# Side-chain preferences of a nanobody directed at a DUF1318 protein

A helical tyrosine near the C-terminus marks the site considered here on a DUF1318 domain-containing protein from *Sphingomonas*. Together with a phenylalanine and an isoleucine, it offers nonpolar surface to a nanobody (VHH) binder.

Target sequence: MIRWAGLLLAAVAGAAVAQGAYFDARAAGQVGERFDGYLGYTQVQPSPRARAQTETINIRRRALYSDLAQRRGASPSEVGITAGCTLLGRVAVGESYMLADGQWRRRSAGQPAPVPDYCTGG

Starting binder sequence: QLQLVESGGGLVQAGGSMRLSCAASGSISFLVMGWHRQAPGKQRELVAAILSRGTYYDDSVKGRFTISRDNTKNTVYLQMNSLKVEDTAVYYCARLIDPRDFENYWGQGTQVTVSS

Backbone model:
């Protein structure tokens, strides 16, 4: 079934919540969710605060993805892409995201969360 | 259950090229398909994936490897150029991102050996 994917998604969500501080660069669309399960920058020069918040989350995600991959006989990148399915579903209106085509977009009002079709099964 | 059979591996000199094939027993049109590799003593790593609207490549292979698919032949390919000794591994094809399956299905793989 989807038990290890469910565990991954819950743990990743918990790590994001543990950050604690308001993430204004993310709300402003300057940092966004990538399809591979990591945050990325939409701006050439992110602020020191945006960089610190982003790097903290990505370090924790890398460690989580590596641990889950080892436990499940998968690769960390595969785990990250799978986690991306849930994380993209949590992109709020006005936030940025990048799908596998490498293009940054912003979620607009009226647009559903940008979950790729491969994430909802066949 | 989807059956996957890898082929095309062998011995190649550094700087050379090789194309791997992955034949599937059924349709792959809407699936995320990928190539993994595992060298002795190392963790299995995702090398490349083809998704519905794009691709993923590990940083170590960007610009050298190209994943593609032929949906009419139910086949995924990995074109490997500018091969390095560090690319030596068993290469596995797999379906990725199955929310109903918590384990990937692996074939026996195809050995790629890059000699200096």
């Amino acid at each position: 079934m989807i038990r290890w994917a469910g565990l991954l998604l819950a743990a990743v969500a918990g790590a994001a919540v543990a950050q604690g501080a308001y993430f204004d660069a993310r709300a402003a669309g300057q940092v966004g969710e990538r399809f591979d399960g990591y945050l990325g920058y939409t701006q050439v020069q992110p602020s020191p605060r945006a960089r610190a918040q982003t790097e903290t989350i990505n370090i924790r995600r890398r460690a989580l993805y590596s641990d889950l991959a080892q436990r499940r006989g998968a690769s960390p990148s595969e785990v990250g892409i799978t986690a991306g399915c849930t994380l993209l579903g949590r992109v709020a209106v006005g936030e940025s995201y990048m799908l596998a085509d490498g293009q940054w977009r912003r979620r607009s009002a009226g647009q559903p969360a940008p979950v790729p079709d491969y994430c909802t099964g066949g | 259950q989807l059956q996957l059979v890898e082929s095309g591996g062998g011995l190649v000199q550094a700087g050379g090229s090789m194309r791997l094939s992955c034949a599937a027993s059924g349709s792959i049109s809407f699936l995320v398909m990928g190539w993994h590799r595992q060298a002795p003593g190392k963790q299995r790593e995702l090398v490349a994936a083809i998704l519905s609207r794009g691709t993923y490549y590990d940083d170590s292979v960007k610009g050298r490897f190209t994943i593609s698919r032929d949906n009419t032949k139910n086949t995924v390919y990995l074109q490997m150029n500018s091969l390095k000794v560090e690319d030596t591994a068993v290469y596995y094809c797999a379906r990725l991102i199955d929310p109903r399956d918590f384990e990937n299905y692996w074939g026996q793989g195809t050995q790629v050996t890059v000699s200096s």

None of these binders has been made or assayed, and structures and outcomes alike are computed. Numbering is sequential along each chain and follows no antibody scheme.

The tyrosine, target Tyr118, initially lies against binder Val32, Leu51 and Ile97. Binder Tyr56 meets target Phe35, Ser77 and Ile81, while binder His36 and Asn104 hydrogen-bond to target Glu78. Each mutant is built on and compared with the template, meaning the best design so far.

## 1. Arg100Gly

Given Arg100Gly, the mutant is expected to fall short of the template in binding the target. This CDR3 arginine only grazes target Met1 and Ile2, yet with glycine the binder cannot be placed reliably. Added loop flexibility may contribute, since such faint contacts explain little.

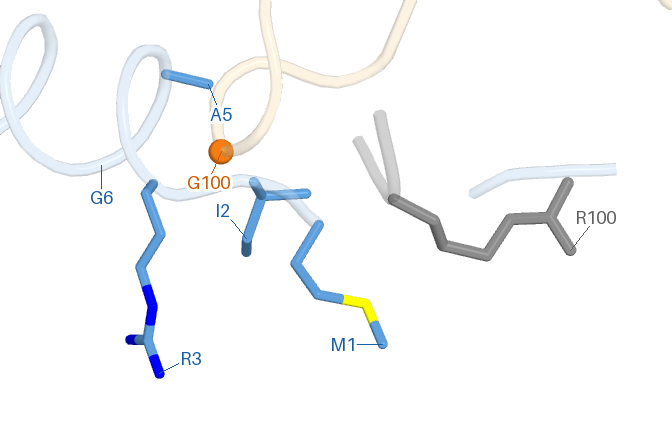
Arg100Gly overlaid on the template's pose, with the old side chain gray, the new residue orange, and target Met1, Ile2, Arg3, Ala5 and Gly6 blue. The close-ups each come from a single predicted structure, whose polar contacts are dashed; the text follows the consensus of the predictions, so the two can differ.

## 2. Ser52Trp

Were the binder to take on Ser52Trp, the predicted result would be weaker binding. The CDR2 serine hydrogen-bonds to target Asp117, whereas the mutant has no dependable pose. The indole may be too large for the space beside this target helix.

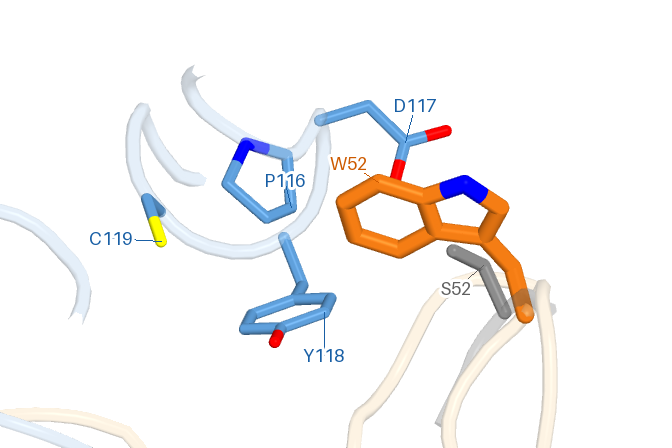
Ser52Trp overlaid on the template's pose, beside target Pro116, Asp117, Tyr118 and Cys119.

## 3. Arg100Trp

When introduced into this binder, Arg100Trp is predicted to impair binding. Light contact with target Met1 and Ile2 gives way to an uncertain placement. A large aromatic group apparently gains nothing from these nonpolar neighbours.

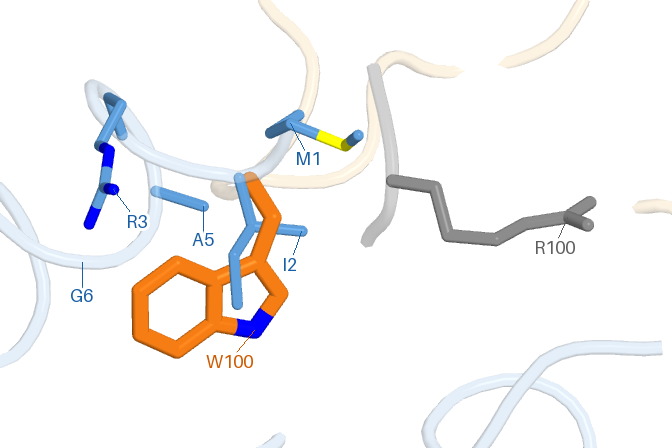
Arg100Trp superimposed on the template's pose, near target Met1, Ile2 and Arg3.

## 4. Val32Asn

The Val32Asn mutant loses predicted affinity. In CDR1, valine rests against target Tyr118, while the contacts of asparagine cannot be assigned with confidence. An amide is costly to strip of water and may find no compensating partner beside the ring.

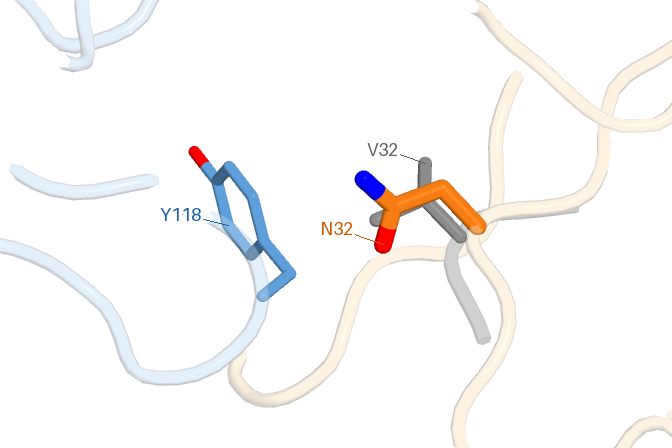
Val32Asn beside target Tyr118.

## 5. Val32Tyr

Given Val32Tyr, the mutant is expected to bind less well than the template. Tyrosine could in principle stack on target Tyr118, where valine sits, but no convincing complex emerges. Together with the asparagine result, this suggests that the position tolerates added bulk or polarity poorly.

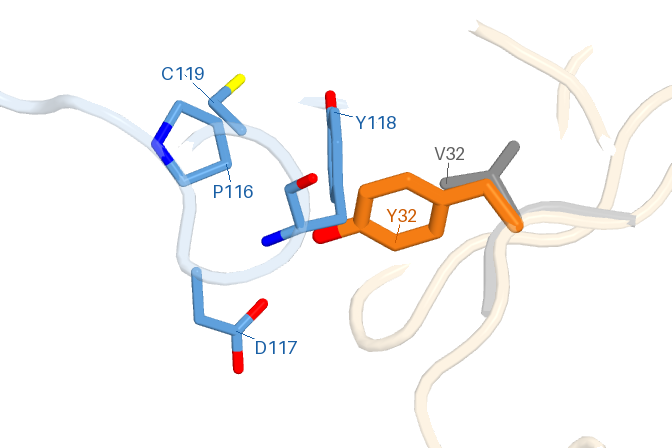
Val32Tyr overlaid on the template's pose, with target Pro116, Asp117, Tyr118 and Cys119.

## 6. Tyr56Leu

Were the binder to adopt Tyr56Leu, a loss of binding would be expected. The CDR2 tyrosine covers target Phe35, Ser77 and Ile81 and hydrogen-bonds to that serine, whereas leucine leaves the pose unresolved. Although hydrophobic, its shorter, branched side chain probably cannot replace a broad aromatic face.

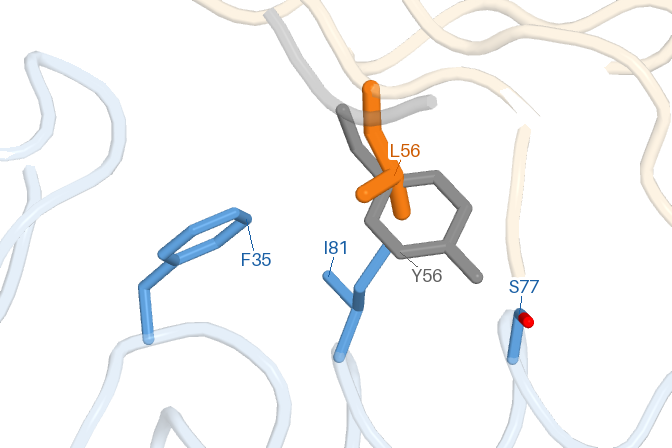
Tyr56Leu among target Phe35, Ser77 and Ile81.

## 7. Ile97Thr

When introduced into CDR3, Ile97Thr impairs modelled binding. Isoleucine lies against target Ile81 and Tyr118, and the mutant's position on the target is uncertain. Threonine retains the branching but is smaller and more polar, which plausibly suits these neighbours less well.

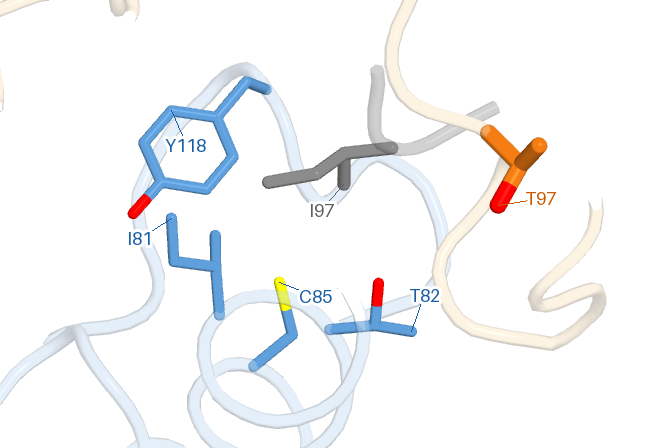
Ile97Thr with target Ile81, Thr82, Cys85 and Tyr118.

## 8. Arg100Glu

The Arg100Glu mutant is computed to lose affinity, so the starting design remains the template. Charge reversal replaces a glancing contact with target Met1 and Ile2 by an ill-defined pose. Arginine is thus preferred to glycine, tryptophan and glutamate, for reasons the contacts do not reveal.

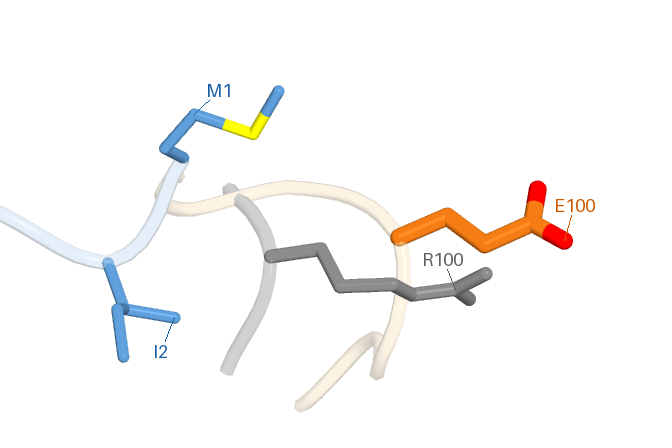
Arg100Glu superimposed on the template's pose, near target Met1 and Ile2.

## 9. Val32Gly

Given Val32Gly, the mutant is expected to surpass the template in binding the target. Glycine only brushes target Tyr118, against which valine packs. Elsewhere, binder Ile97 gains contact with target Thr82, and binder Gln43 leaves target Pro76.

Removing the side chain may let the binder settle more favorably around the tyrosine, a reading consistent with the asparagine and tyrosine mutants. Val32Gly is carried forward.

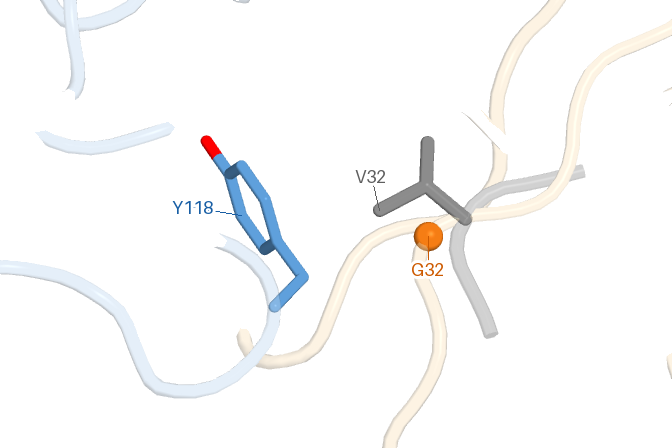
Val32Gly beside target Tyr118.

## 10. Tyr56Trp

Were the binder to take on Tyr56Trp, predicted binding would be about the same. Tryptophan keeps contact with target Phe35 and Ser77 and adds Ile81, but lacks tyrosine's hydrogen bond to Ser77. The backbone hydrogen bond between binder Arg53 and target Asp101 also disappears.

Read alongside the leucine mutant, this suggests that an aromatic surface matters more than the hydroxyl. The template retains Tyr56.

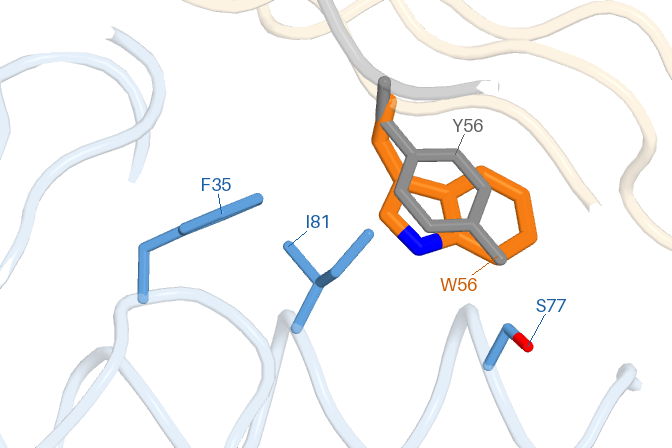
Tyr56Trp among target Phe35, Ser77 and Ile81.

## 11. Arg53Ser

When introduced into CDR2, Arg53Ser is predicted to impair binding severely. Arginine forms a backbone-to-backbone hydrogen bond with target Asp101 and lies near the similarly charged target Arg105. Serine should relieve that repulsion and could keep the backbone bond, yet it yields no reliable pose. The contacts do not account for the loss.

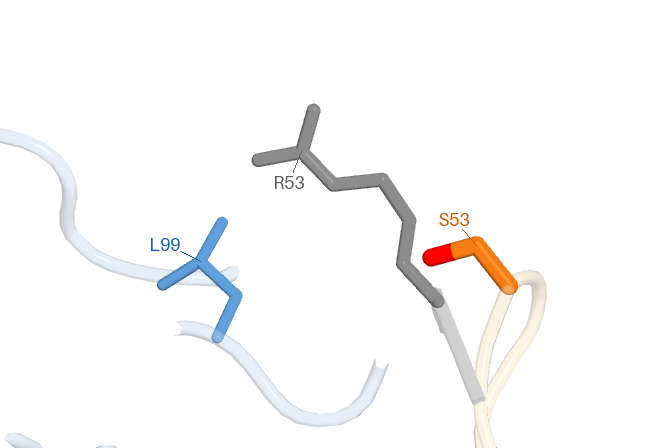
Arg53Ser overlaid on the template's pose, near target Leu99.

## 12. Arg95Ser

The Arg95Ser mutant suffers a large loss of predicted affinity. Arginine, at the base of CDR3, rests on target Gly121, and with serine the complex is poorly defined. The long side chain may be needed to reach the target's C-terminal loop or to support CDR3 itself.

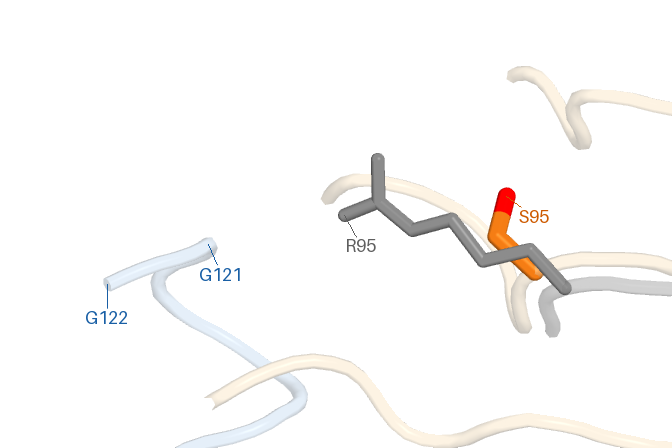
Arg95Ser with target Gly121 and Gly122.

## 13. Arg53Val

Given Arg53Val, the mutant is expected to fall far short of the template in binding. Where arginine pairs through its backbone with target Asp101, valine gives no trustworthy arrangement. Neither a small polar nor a branched nonpolar residue substitutes, which hints at a role for arginine's length or charge.

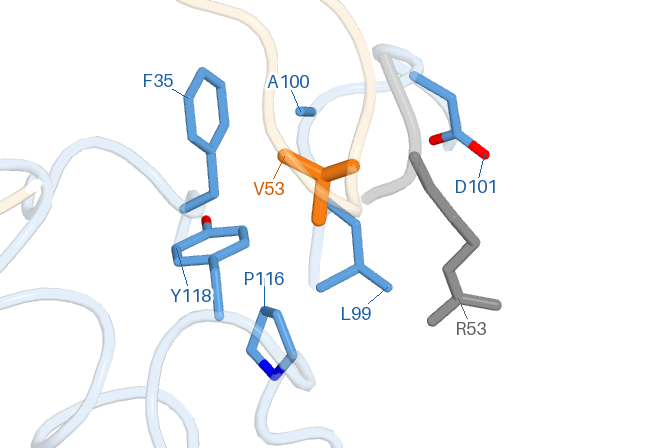
Arg53Val overlaid on the template's pose, with target Phe35, Leu99, Ala100, Asp101, Pro116 and Tyr118.

## 14. Glu103Lys

Were the binder to acquire Glu103Lys, the predicted result would be improved binding. The CDR3 glutamate has no persistent target contact, whereas lysine lightly touches target Arg72. Binder Gln43 also regains its contact with target Pro76.

A brush between positive residues hardly explains the gain, which might instead reflect longer-range electrostatics or altered loop shape. Glu103Lys joins Val32Gly in the template.

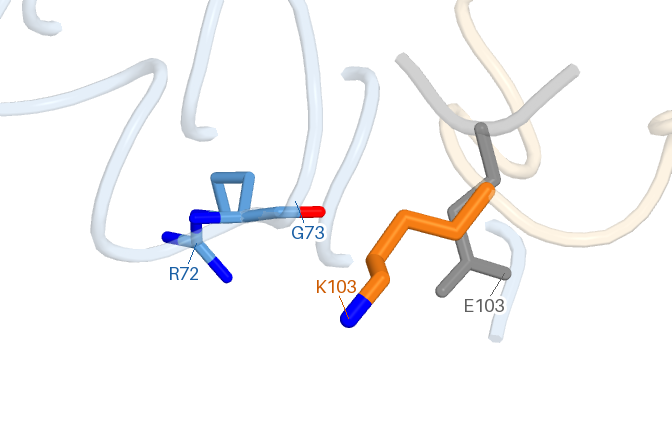
Glu103Lys near target Arg72 and Gly73.

## 15. Asp101Leu

When introduced into the binder's CDR3, Asp101Leu has essentially no effect on computed binding. Neither residue engages the target steadily, and binder Phe102 loses contact with target Val79 at no evident cost. The position appears peripheral, and the mutation is not retained.

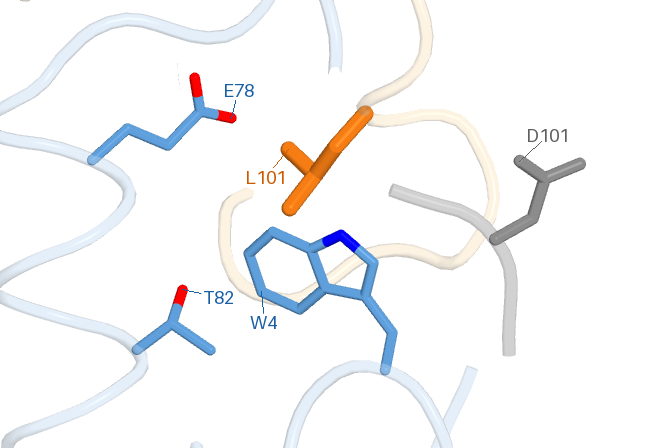
Asp101Leu with the template laid onto the mutant's pose, showing target Trp4, Glu78 and Thr82.

## 16. Ser52Gly

The Ser52Gly mutant gains predicted affinity. In the current template, serine merely skims target Pro116, Asp117 and Tyr118, and glycine keeps a faint contact with Tyr118. Binder Leu51 now reaches target Ile81. Meanwhile, binder Gln43 parts from target Pro76, and binder Arg53 loses its contact with target Leu99 and its backbone bond to target Asp101.

As the tryptophan mutant also suggests, space here seems limited, and glycine may let CDR2 fit the nonpolar surface better. Ser52Gly enters the template.

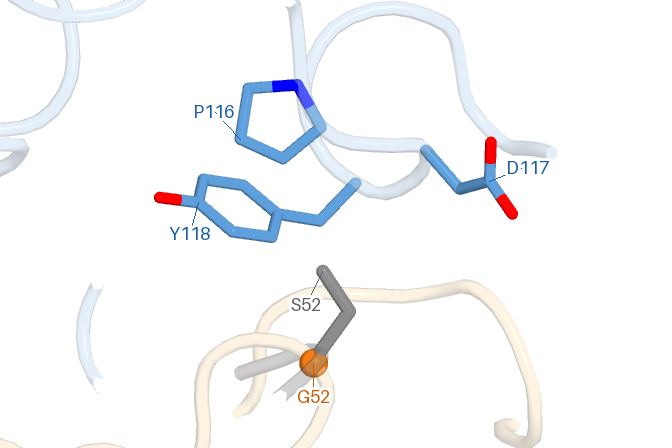
Ser52Gly beside target Pro116, Asp117 and Tyr118.

## 17. Leu96Thr

Given Leu96Thr, the mutant is expected to roughly equal the template in binding. Either residue at this CDR3 position makes only marginal contact with target Glu78, which may explain the tolerance. The template keeps leucine.

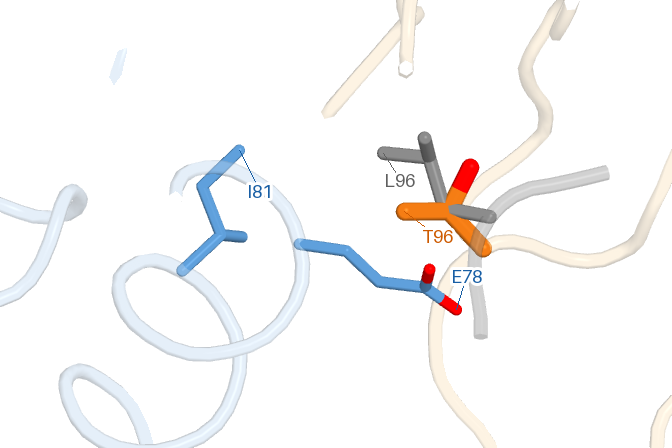
Leu96Thr near target Glu78 and Ile81.

## The resulting design and the target's preferences

The best design combines Val32Gly, Ser52Gly and Glu103Lys. It is predicted to bind far better than the start, with a confidently modelled interface.

Final binder sequence: QLQLVESGGGLVQAGGSMRLSCAASGSISFLGMGWHRQAPGKQRELVAAILGRGTYYDDSVKGRFTISRDNTKNTVYLQMNSLKVEDTAVYYCARLIDPRDFKNYWGQGTQVTVSS

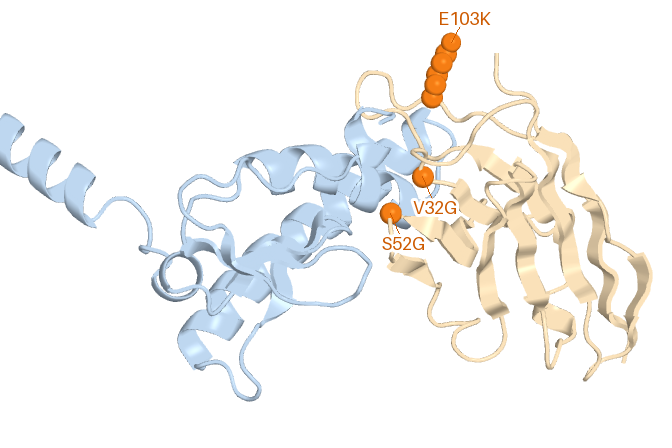
The final complex, with the target pale blue, the binder pale orange and the residues that differ from the start as orange spheres.

The predictions favor a nonpolar core in which binder Leu51 meets target Phe35, Ile81, Ala100 and Tyr118. Around it, they prefer an aromatic residue, tyrosine or tryptophan, at binder position 56, and isoleucine over threonine at 97, which finally rests on target Thr82. Binder His36 and Asn104 hydrogen-bond to target Glu78, binder Leu46 makes a backbone hydrogen bond with target Ser75, and binder Phe30 lies against target Gly122. Like Leu51, these residues are never varied, so their importance is inferred from the model alone.

Beside target Tyr118, the predictions favor glycine at binder positions 32 and 52 and disfavor bulky rings. They also favor arginine at binder positions 53, 95 and 100, with the largest penalties for replacing the first two, and lysine over glutamate at 103. Binder positions 96 and 101 tolerate the substitutions tried. The changes to avoid, on these predictions, are crowding the target's tyrosine, trimming the nonpolar side chains at 56 and 97, and discarding an arginine because its contacts look slight or unfavorable.